Minibinder design against a cyclase from Actinomycetota

Target sequence: MTTLRIEHPTPDYDAWKQVFDADPLGREQSGVRGYRILRSVGDPTLVMIDLDFDSAGEAESFLTRLRVLWQSNPLLTGNPKARVVETAESKDY

Starting binder sequence: DDDLEEMERYFEEIARRARERGLPVSEEVIREARRELREIYREYRRRRGRRDFFRLLRRRFRRLRRRYGDDSELLEALIIIILGAAASFLAANQ

Predicted structure:
């Protein structure tokens, strides 16, 4: 399982969520199998998004398209950080 | 209409940036994006609120994807330009 892990500030979460829900790049059609939106308990302006893919290649391709979107539309996000990661271990207790 | 002129200014700037980044911003892309943006503006004027606006935007993106296909560079350019102009306008007019 490969995950594209994104974080950025978002002072207006509801406005940001509306853009996310518009799904401009077509997440499912791009190989996103699921996602998680996480909010920092201690910092209400911080949002983190995990997008899950079947492969690193799909995740990197989607990230490339996201970077074009961010650069072409600077009002949509601040200065986002993104990493493609693999699950090394998972345990339920 | 001042709001439409403002949205047109955002449209032109976003289209220029997209072209600079190598997206295929052809006359067809410009015509299609302008048509979609005008429909979005018309829905905005009906005062449906921001939630209804983005719901309509999602529907229009779905229709465009069906028409042009998921892997189309033309579709990518259309979506980036339409989303950028609409989002910029809404941010300026919260």
């Amino acid at each position: 399982m490969t995950t594209l892990r994104i974080e950025h500030p978002t002072p207006d979460y509801d406005a940001w969520k509306q853009v996310f829900d518009a799904d401009p790049l077509g997440r499912e059609q791009s190989g996103v199998r699921g996602y998680r939106i996480l909010r920092s308990v201690g910092d209400p302006t911080l949002v983190m998004i995990d997008l899950d893919f079947d492969s690193a290649g799909e995740a990197e391709s989607f990230l490339t398209r996201l970077r074009v979107l961010w650069q072409s539309n600077p009002l949509l996000t601040g200065n986002p950080k993104a990493r493609v990661v693999e699950t090394a271990e998972s345990k339920d207790y | 209409d001042d709001d439409l002129e403002e949205m047109e200014r955002y449209f032109e700037e976003i289209a220029r940036r997209a072209r600079e980044r190598g997206l295929p911003v052809s006359e067809e892309v410009i015509r299609e994006a302008r048509r979609e943006l005008r429909e979005i503006y018309r829905e905005y004027r009906r005062r449906r609120g921001r939630r209804d606006f983005f719901r309509l935007l999602r529907r229009r993106f779905r229709r465009l994807r069906r028409r042009y296909g998921d892997d189309s560079e033309l579709l990518e350019a259309l979506i980036i330009i339409i989303l950028g102009a609409a989002a910029s306008f809404l941010a300026a007019n919260q």

All structures and changes in binding described here were predicted by computation, and none was measured.

Design 1. Arg65Leu replaced an arginine in the binder's third helix that hydrogen-bonded to the backbone of target Asp23 and Pro24. Against the starting design, it was predicted to lose on binding. The variant could not be placed on the target with confidence. Leucine has no side-chain donor to offer a backbone carbonyl, so the binder probably lost an anchor on this target loop.

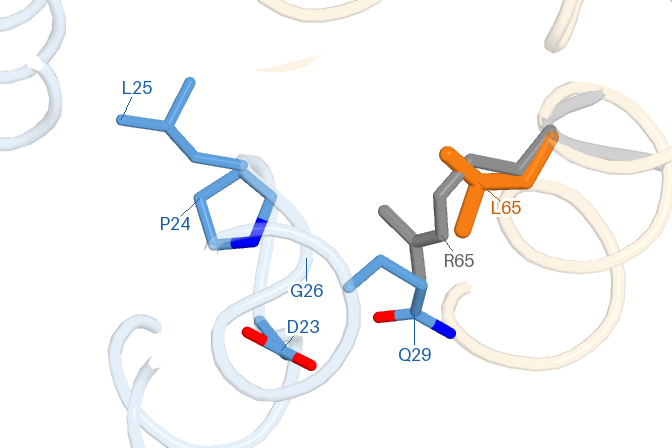
Arg65Leu laid onto the earlier pose beside target Asp23, Pro24 and Gly26, with the old side chain gray, the new one orange and target residues blue. In every panel, a dashed line is a polar contact in that particular model; the text counts only contacts that most of the models share.

Design 2. Ile14Met altered a first-helix residue that only grazed target Ser72 and Asn73. For predicted binding, the substitution was inconsequential. No reliable pose emerged, but a tie seemed reasonable for an exchange of similarly sized hydrophobic residues at the rim. The starting design remained the incumbent.

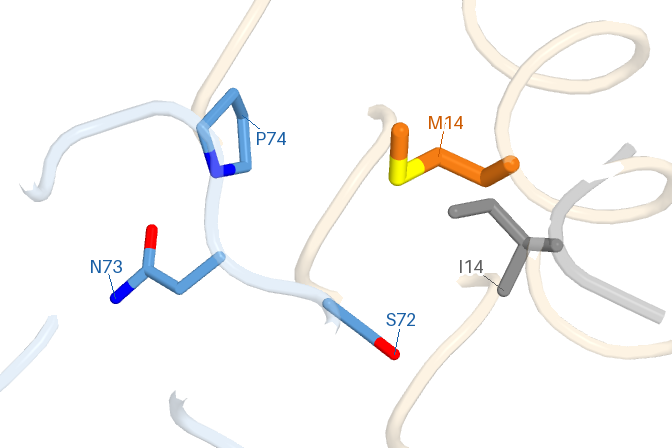
Ile14Met near target Ser72, Asn73 and Pro74.

Design 3. Glu76Arg reversed the charge of a fourth-helix residue that formed a salt bridge with the target's Arg65. The model suggested that this hindered recognition of the target. The binder's placement became uncertain, plausibly because an attractive pair had given way to like charges facing each other.

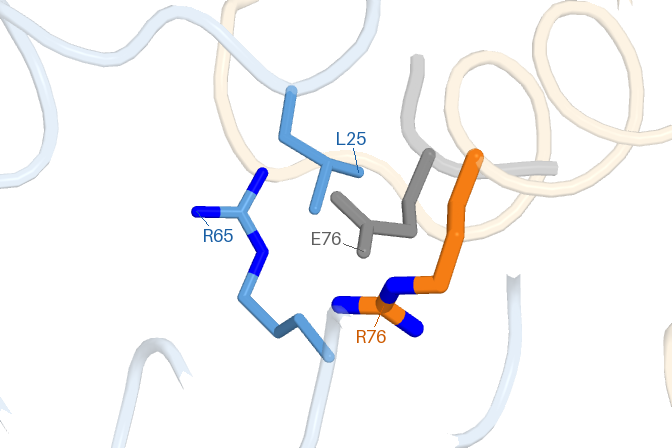
Glu76Arg beside target Leu25 and Arg65.

Design 4. Arg58Lys changed a third-helix residue resting on target Ala22, while Glu76Phe removed the glutamate paired with target Arg65. Together they strengthened predicted binding, and this design became the incumbent. Lys58 kept the Ala22 contact, Phe76 lay against target Leu25, Arg65 and Val68, and binder Ile80 now reached target Leu69. The salt bridge was thus dispensable. An aromatic ring suits a site lined by hydrophobic residues and the aliphatic stem of an arginine, although neither substitution was tested alone.

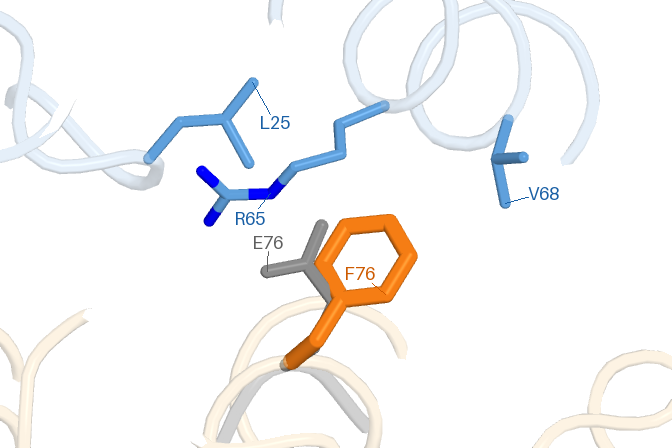
Glu76Phe among target Leu25, Arg65 and Val68.

Design 5. Ile80Ser put a small polar residue in the fourth helix, where isoleucine had packed against target Leu69. The resulting interface was predicted to bind worse, and the model did not settle on a pose. Serine was presumably too short and too polar to cover that leucine.

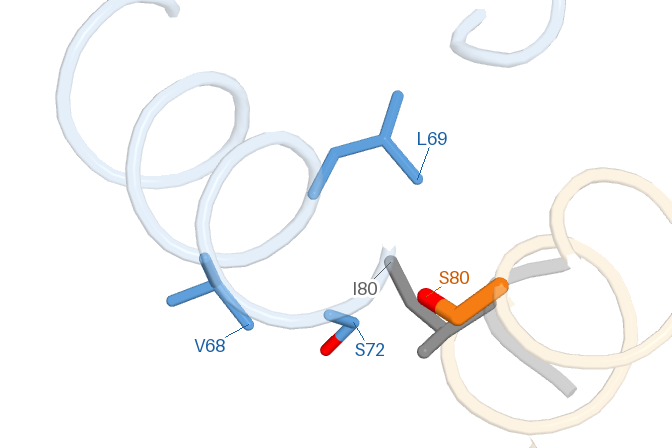
Ile80Ser near target Val68, Leu69 and Ser72.

Design 6. Arg65Ala truncated the binder arginine that, in the incumbent, bonded to the backbone of target Asp23 and Pro24 and lay against Gly26. The variant underperformed the incumbent in computed binding and had no dependable pose. A methyl group could neither span the gap nor donate hydrogen bonds, so excess hydrophobic bulk seemed an unlikely explanation for the earlier leucine result.

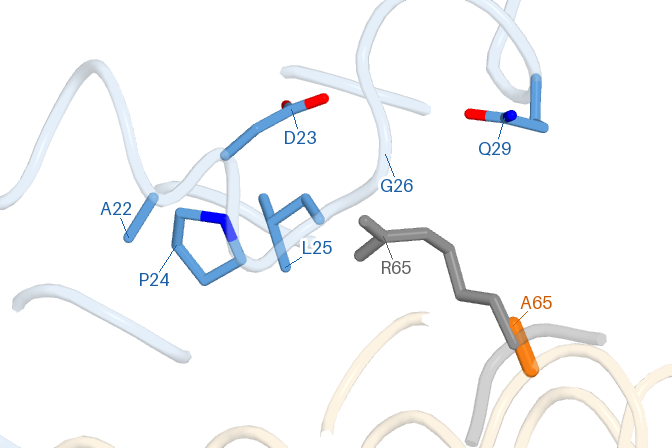
Arg65Ala facing the target stretch from Ala22 to Gly26, with Gln29 nearby.

Design 7. Arg65Tyr offered the same target loop, Asp23 to Gly26, an aromatic ring and a hydroxyl in place of the binder's arginine. Against the incumbent, it likely lost on binding in the model. Its position on the target was again unresolved. Size and a polar tip were apparently not enough, perhaps because a rigid, neutral tyrosine could not present donors as the flexible, charged arginine did.

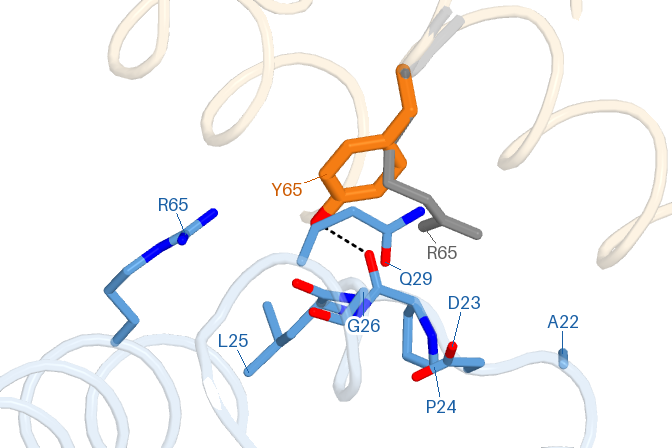
Arg65Tyr with target Asp23, Pro24, Gly26 and Gln29.

Design 8. Arg21Lys changed a first-helix residue that lay against target Gln71 and bonded to its backbone, and Arg65Asn shortened the residue holding the Asp23 and Pro24 backbone. For predicted binding, the pair was very harmful, and no trustworthy pose was found. Asparagine can donate hydrogen bonds but probably fell short of the loop. Losing the guanidinium at position 21 may have compounded the damage, though the effects could not be separated.

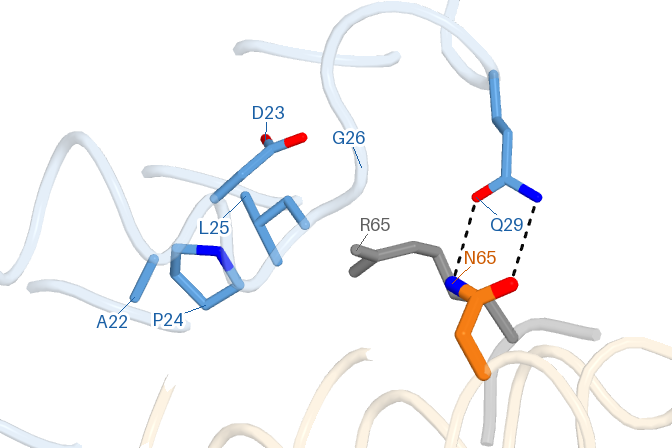
Arg65Asn opposite target Asp23, Pro24 and Gly26.

Design 9. Ala87Leu enlarged a fourth-helix residue that touched target Leu76. The model suggested that it enhanced recognition, and it was carried forward. Leu87 retained that contact and extended to target Val19, while binder Arg50 gained a salt bridge with target Asp12. The leucine seemed to fill hydrophobic space that alanine had left vacant.

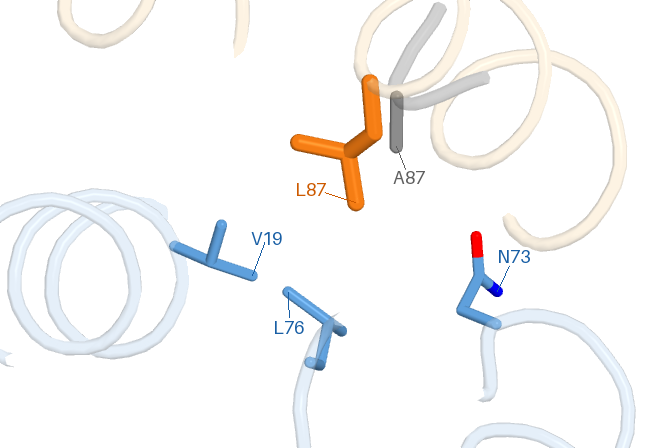
Ala87Leu with target Val19, Asn73 and Leu76.

Design 10. Ile79Val trimmed a methyl group from a fourth-helix residue packed against target Pro24. This strengthened predicted binding and gave a new incumbent. Valine still met the proline, and elsewhere binder Arg21 gained packing and a hydrogen bond with target Gln71. The smaller side chain may have let the binder seat more closely, but the local contacts did not reveal why.

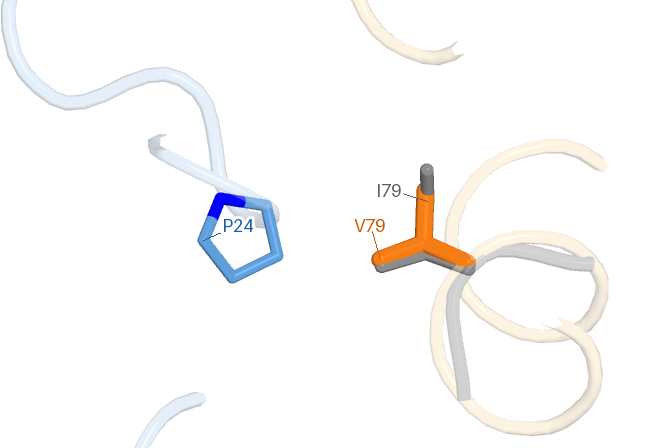
Ile79Val against target Pro24.

Design 11. Lys58Leu removed the charge from the third-helix residue lying on target Ala22. This variant's interface was computed to bind worse. Leucine still touched Ala22, while binder Arg21 lost a hydrogen bond to target Gln71 and picked up contact with Ser72. Lysine and arginine both combine an aliphatic stem with a positive tip, which may suit a site next to target Asp21, although no salt bridge was seen there.

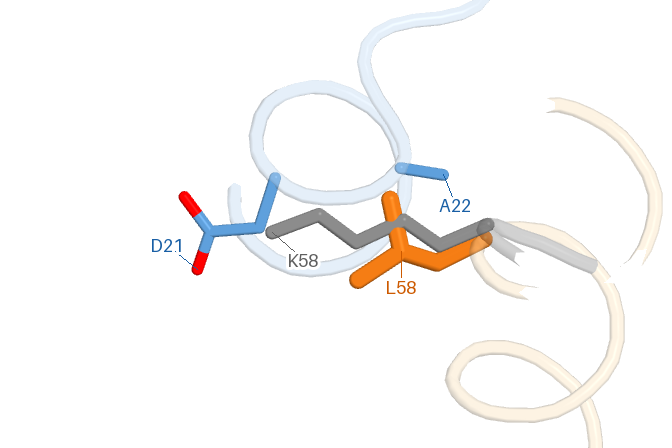
Lys58Leu beside target Asp21 and Ala22.

Design 12. Leu23Phe enlarged a binder loop residue touching target Val68, and Leu83Ala cut back a fourth-helix residue nestled among target Val19, Pro24 and Leu69. The variant fell far short of the incumbent in predicted binding and could not be positioned reliably. Alanine probably left a cavity in the middle of the interface, but crowding by the phenylalanine could also have contributed.

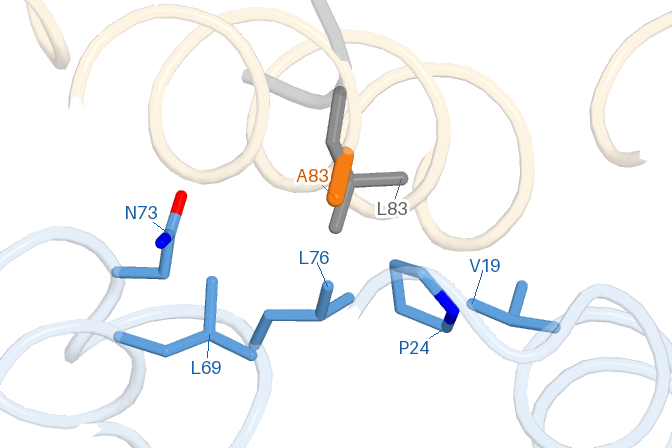
Leu83Ala amid target Val19, Pro24, Leu69, Asn73 and Leu76.

Design 13. Asp70Asn neutralized a binder loop residue next to target Gln29, and Val79Phe placed a large ring at the Pro24 contact. Against the incumbent, the pair was predicted to lose heavily. Asn70 kept Gln29 and added a hydrogen bond to target Ser30, and Phe79 still touched Pro24. Binder Arg65 reached target Gln29 and Ile80 reached Ser72, but Phe61 came away from target Ala22. The added contacts therefore did not signal a better fit. A ring wedging the surfaces out of register would agree with the preference for valine over isoleucine, though the lost charge might also have mattered.

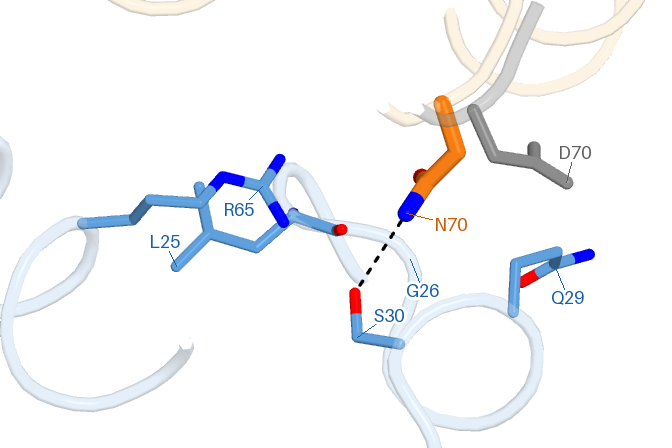
Asp70Asn near target Gly26, Gln29 and Ser30.

Design 14. Leu23Asn made the binder loop residue on target Val68 polar. For modelled binding, this was harmful. Asn23 held no persistent contact with the target, and nearby binder Arg21 lost both its packing and its hydrogen bonds with target Gln71. The leucine may have steadied the end of the first helix as well as covering the valine.

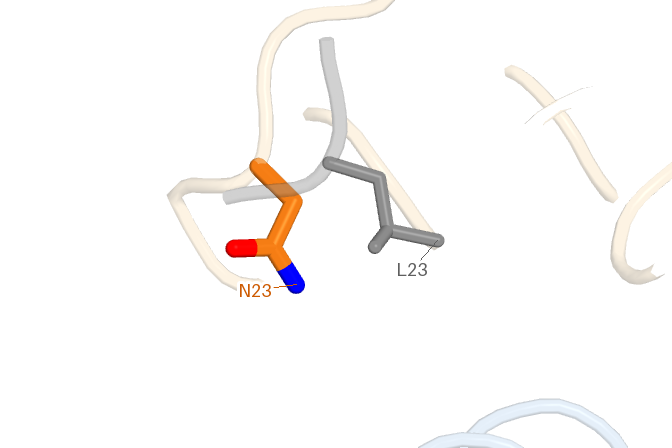
Leu23Asn with the old binder laid onto the new pose, and no target residue close enough to be drawn.

Design 15. Gly69Ala added a methyl group in the loop between the binder's third and fourth helices, where glycine made no lasting target contact. The model suggested that this enhanced recognition, and the design became the incumbent. Alanine did not engage the target either. Binder Arg21 actually lost packing and a hydrogen bond with target Gln71, and binder Arg65 lost its bond to the Pro24 backbone. The contacts did not explain the gain, and a stiffer loop was only a conjecture.

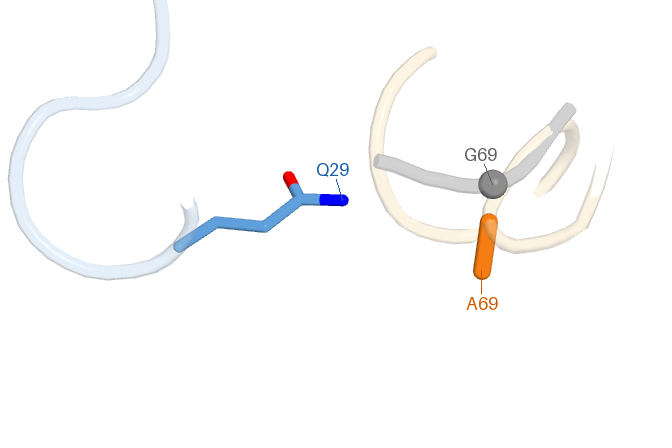
Gly69Ala near target Gln29.

Design 16. Arg21Trp replaced a first-helix residue that by now rested on target Ser72, and Leu83His replaced the leucine among target Val19, Pro24 and Leu69. The pair strengthened predicted binding, and both were kept. Trp21 spread across target Val68, Gln71 and Ser72. His83 gave up Val19 but retained Pro24 and Leu69, reached Asn73 and hydrogen-bonded to Ser72. Binder Ile14 also settled against Ser72, Arg17 bonded to the Gln71 backbone, and Leu87 traded target Leu76 for Pro74. The broad indole seemed suited to covering a helix surface, and histidine to a pocket with a hydrophobic floor and polar rim, but their individual contributions were unresolved.

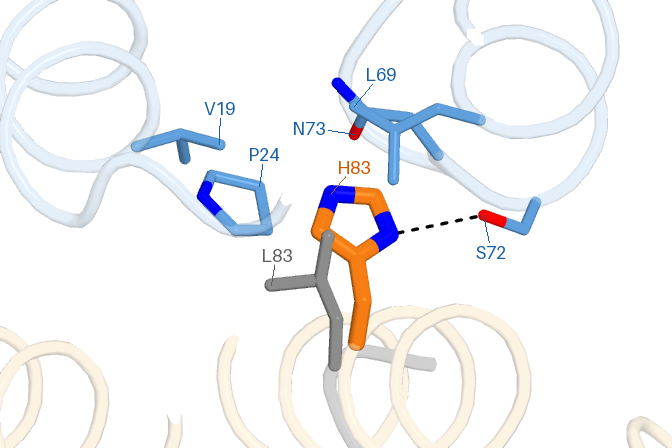
Leu83His among target Val19, Pro24, Leu69, Ser72 and Asn73.

Design 17. Ile14Met changed the residue now packed on target Ser72, and Trp21Arg restored arginine where tryptophan covered Val68, Gln71 and Ser72. This interface was predicted to bind worse than the incumbent's. Met14 merely brushed Ser72, Arg21 packed and bonded only with Gln71, and binder Arg17 lost its backbone hydrogen bond. Since Ile14Met alone had been neutral, losing the indole was the likelier cause, although position 14 had been less engaged in that earlier test.

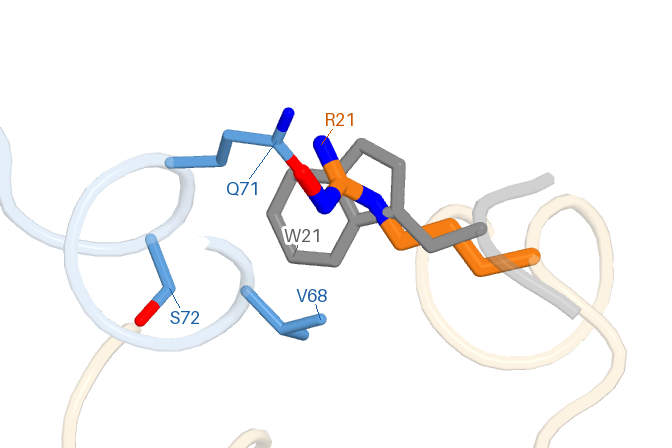
Trp21Arg beside target Val68, Gln71 and Ser72.

Design 18. Arg17His shortened the first-helix residue bonded to the backbone of target Gln71, and Leu23Met changed the loop residue that now only skimmed Val68. The variant underperformed the incumbent in predicted binding. His17 made no stable target contact, while Met23 remained as marginal as the leucine. The lost backbone bond was the more evident explanation, though it was not tested alone.

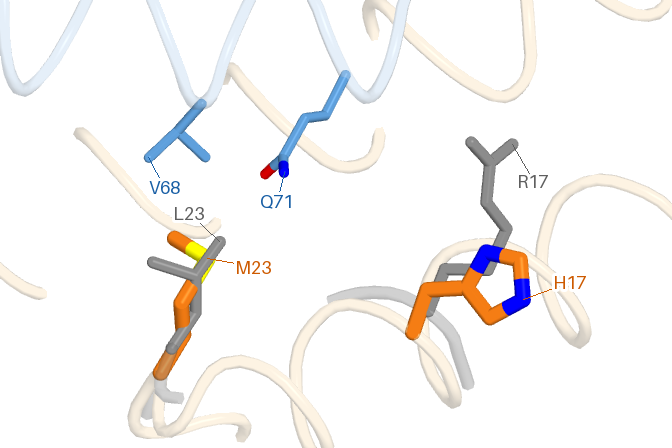
Arg17His and Leu23Met near target Val68 and Gln71.

The best binder overall was design 16, which had a confidently modelled interface and was predicted to bind far better than the starting design. It carried Arg21Trp, Arg58Lys, Gly69Ala, Glu76Phe, Ile79Val, Leu83His and Ala87Leu.

Final binder sequence: DDDLEEMERYFEEIARRAREWGLPVSEEVIREARRELREIYREYRRRRGRRDFFRLLKRRFRRLRRRYADDSELLFALVIIIHGAALSFLAANQ

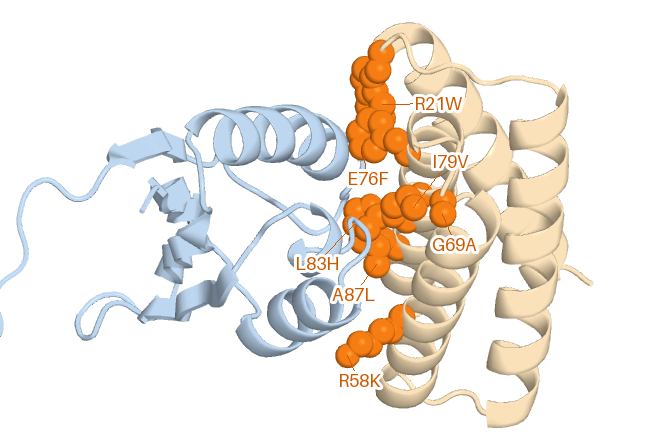
The whole final complex, with the target pale blue, the binder pale orange and side chains that differ from the start as orange spheres.

For this target, the predictions favored a largely hydrophobic core, supplied by the binder's fourth helix and sized position by position. That meant an aromatic residue at 76 against target Leu25, Arg65 and Val68, a compact valine at 79 on Pro24, and isoleucine at 80 on Val68 and Leu69. Position 87 did better with leucine, which reached target Val19. Position 83 appeared to need enough bulk to meet Pro24 and Leu69, with histidine also able to bond to Ser72.

Around that core, the predictions favored long arginines reaching the target's backbone. Binder Arg65, on Asp23 and Pro24, had the clearest support, since every replacement fared worse, while the case for Arg17 on Gln71 rested on a paired substitution. Tryptophan at 21 covered the target helix from Val68 to Ser72, with Ile14 alongside. In the third helix, Phe54 on target Gln18 and Val19, Phe61 on Ala22 and Pro24, and Arg50 on Gln18 completed the interface but were never varied. Lysine was preferred to leucine at 58, and alanine to glycine at 69.

The models disfavored a positive charge at 76 and small polar residues at 23 or 80. On the less direct evidence of paired substitutions, they also argued against a large ring at 79 and against hollowing out position 83.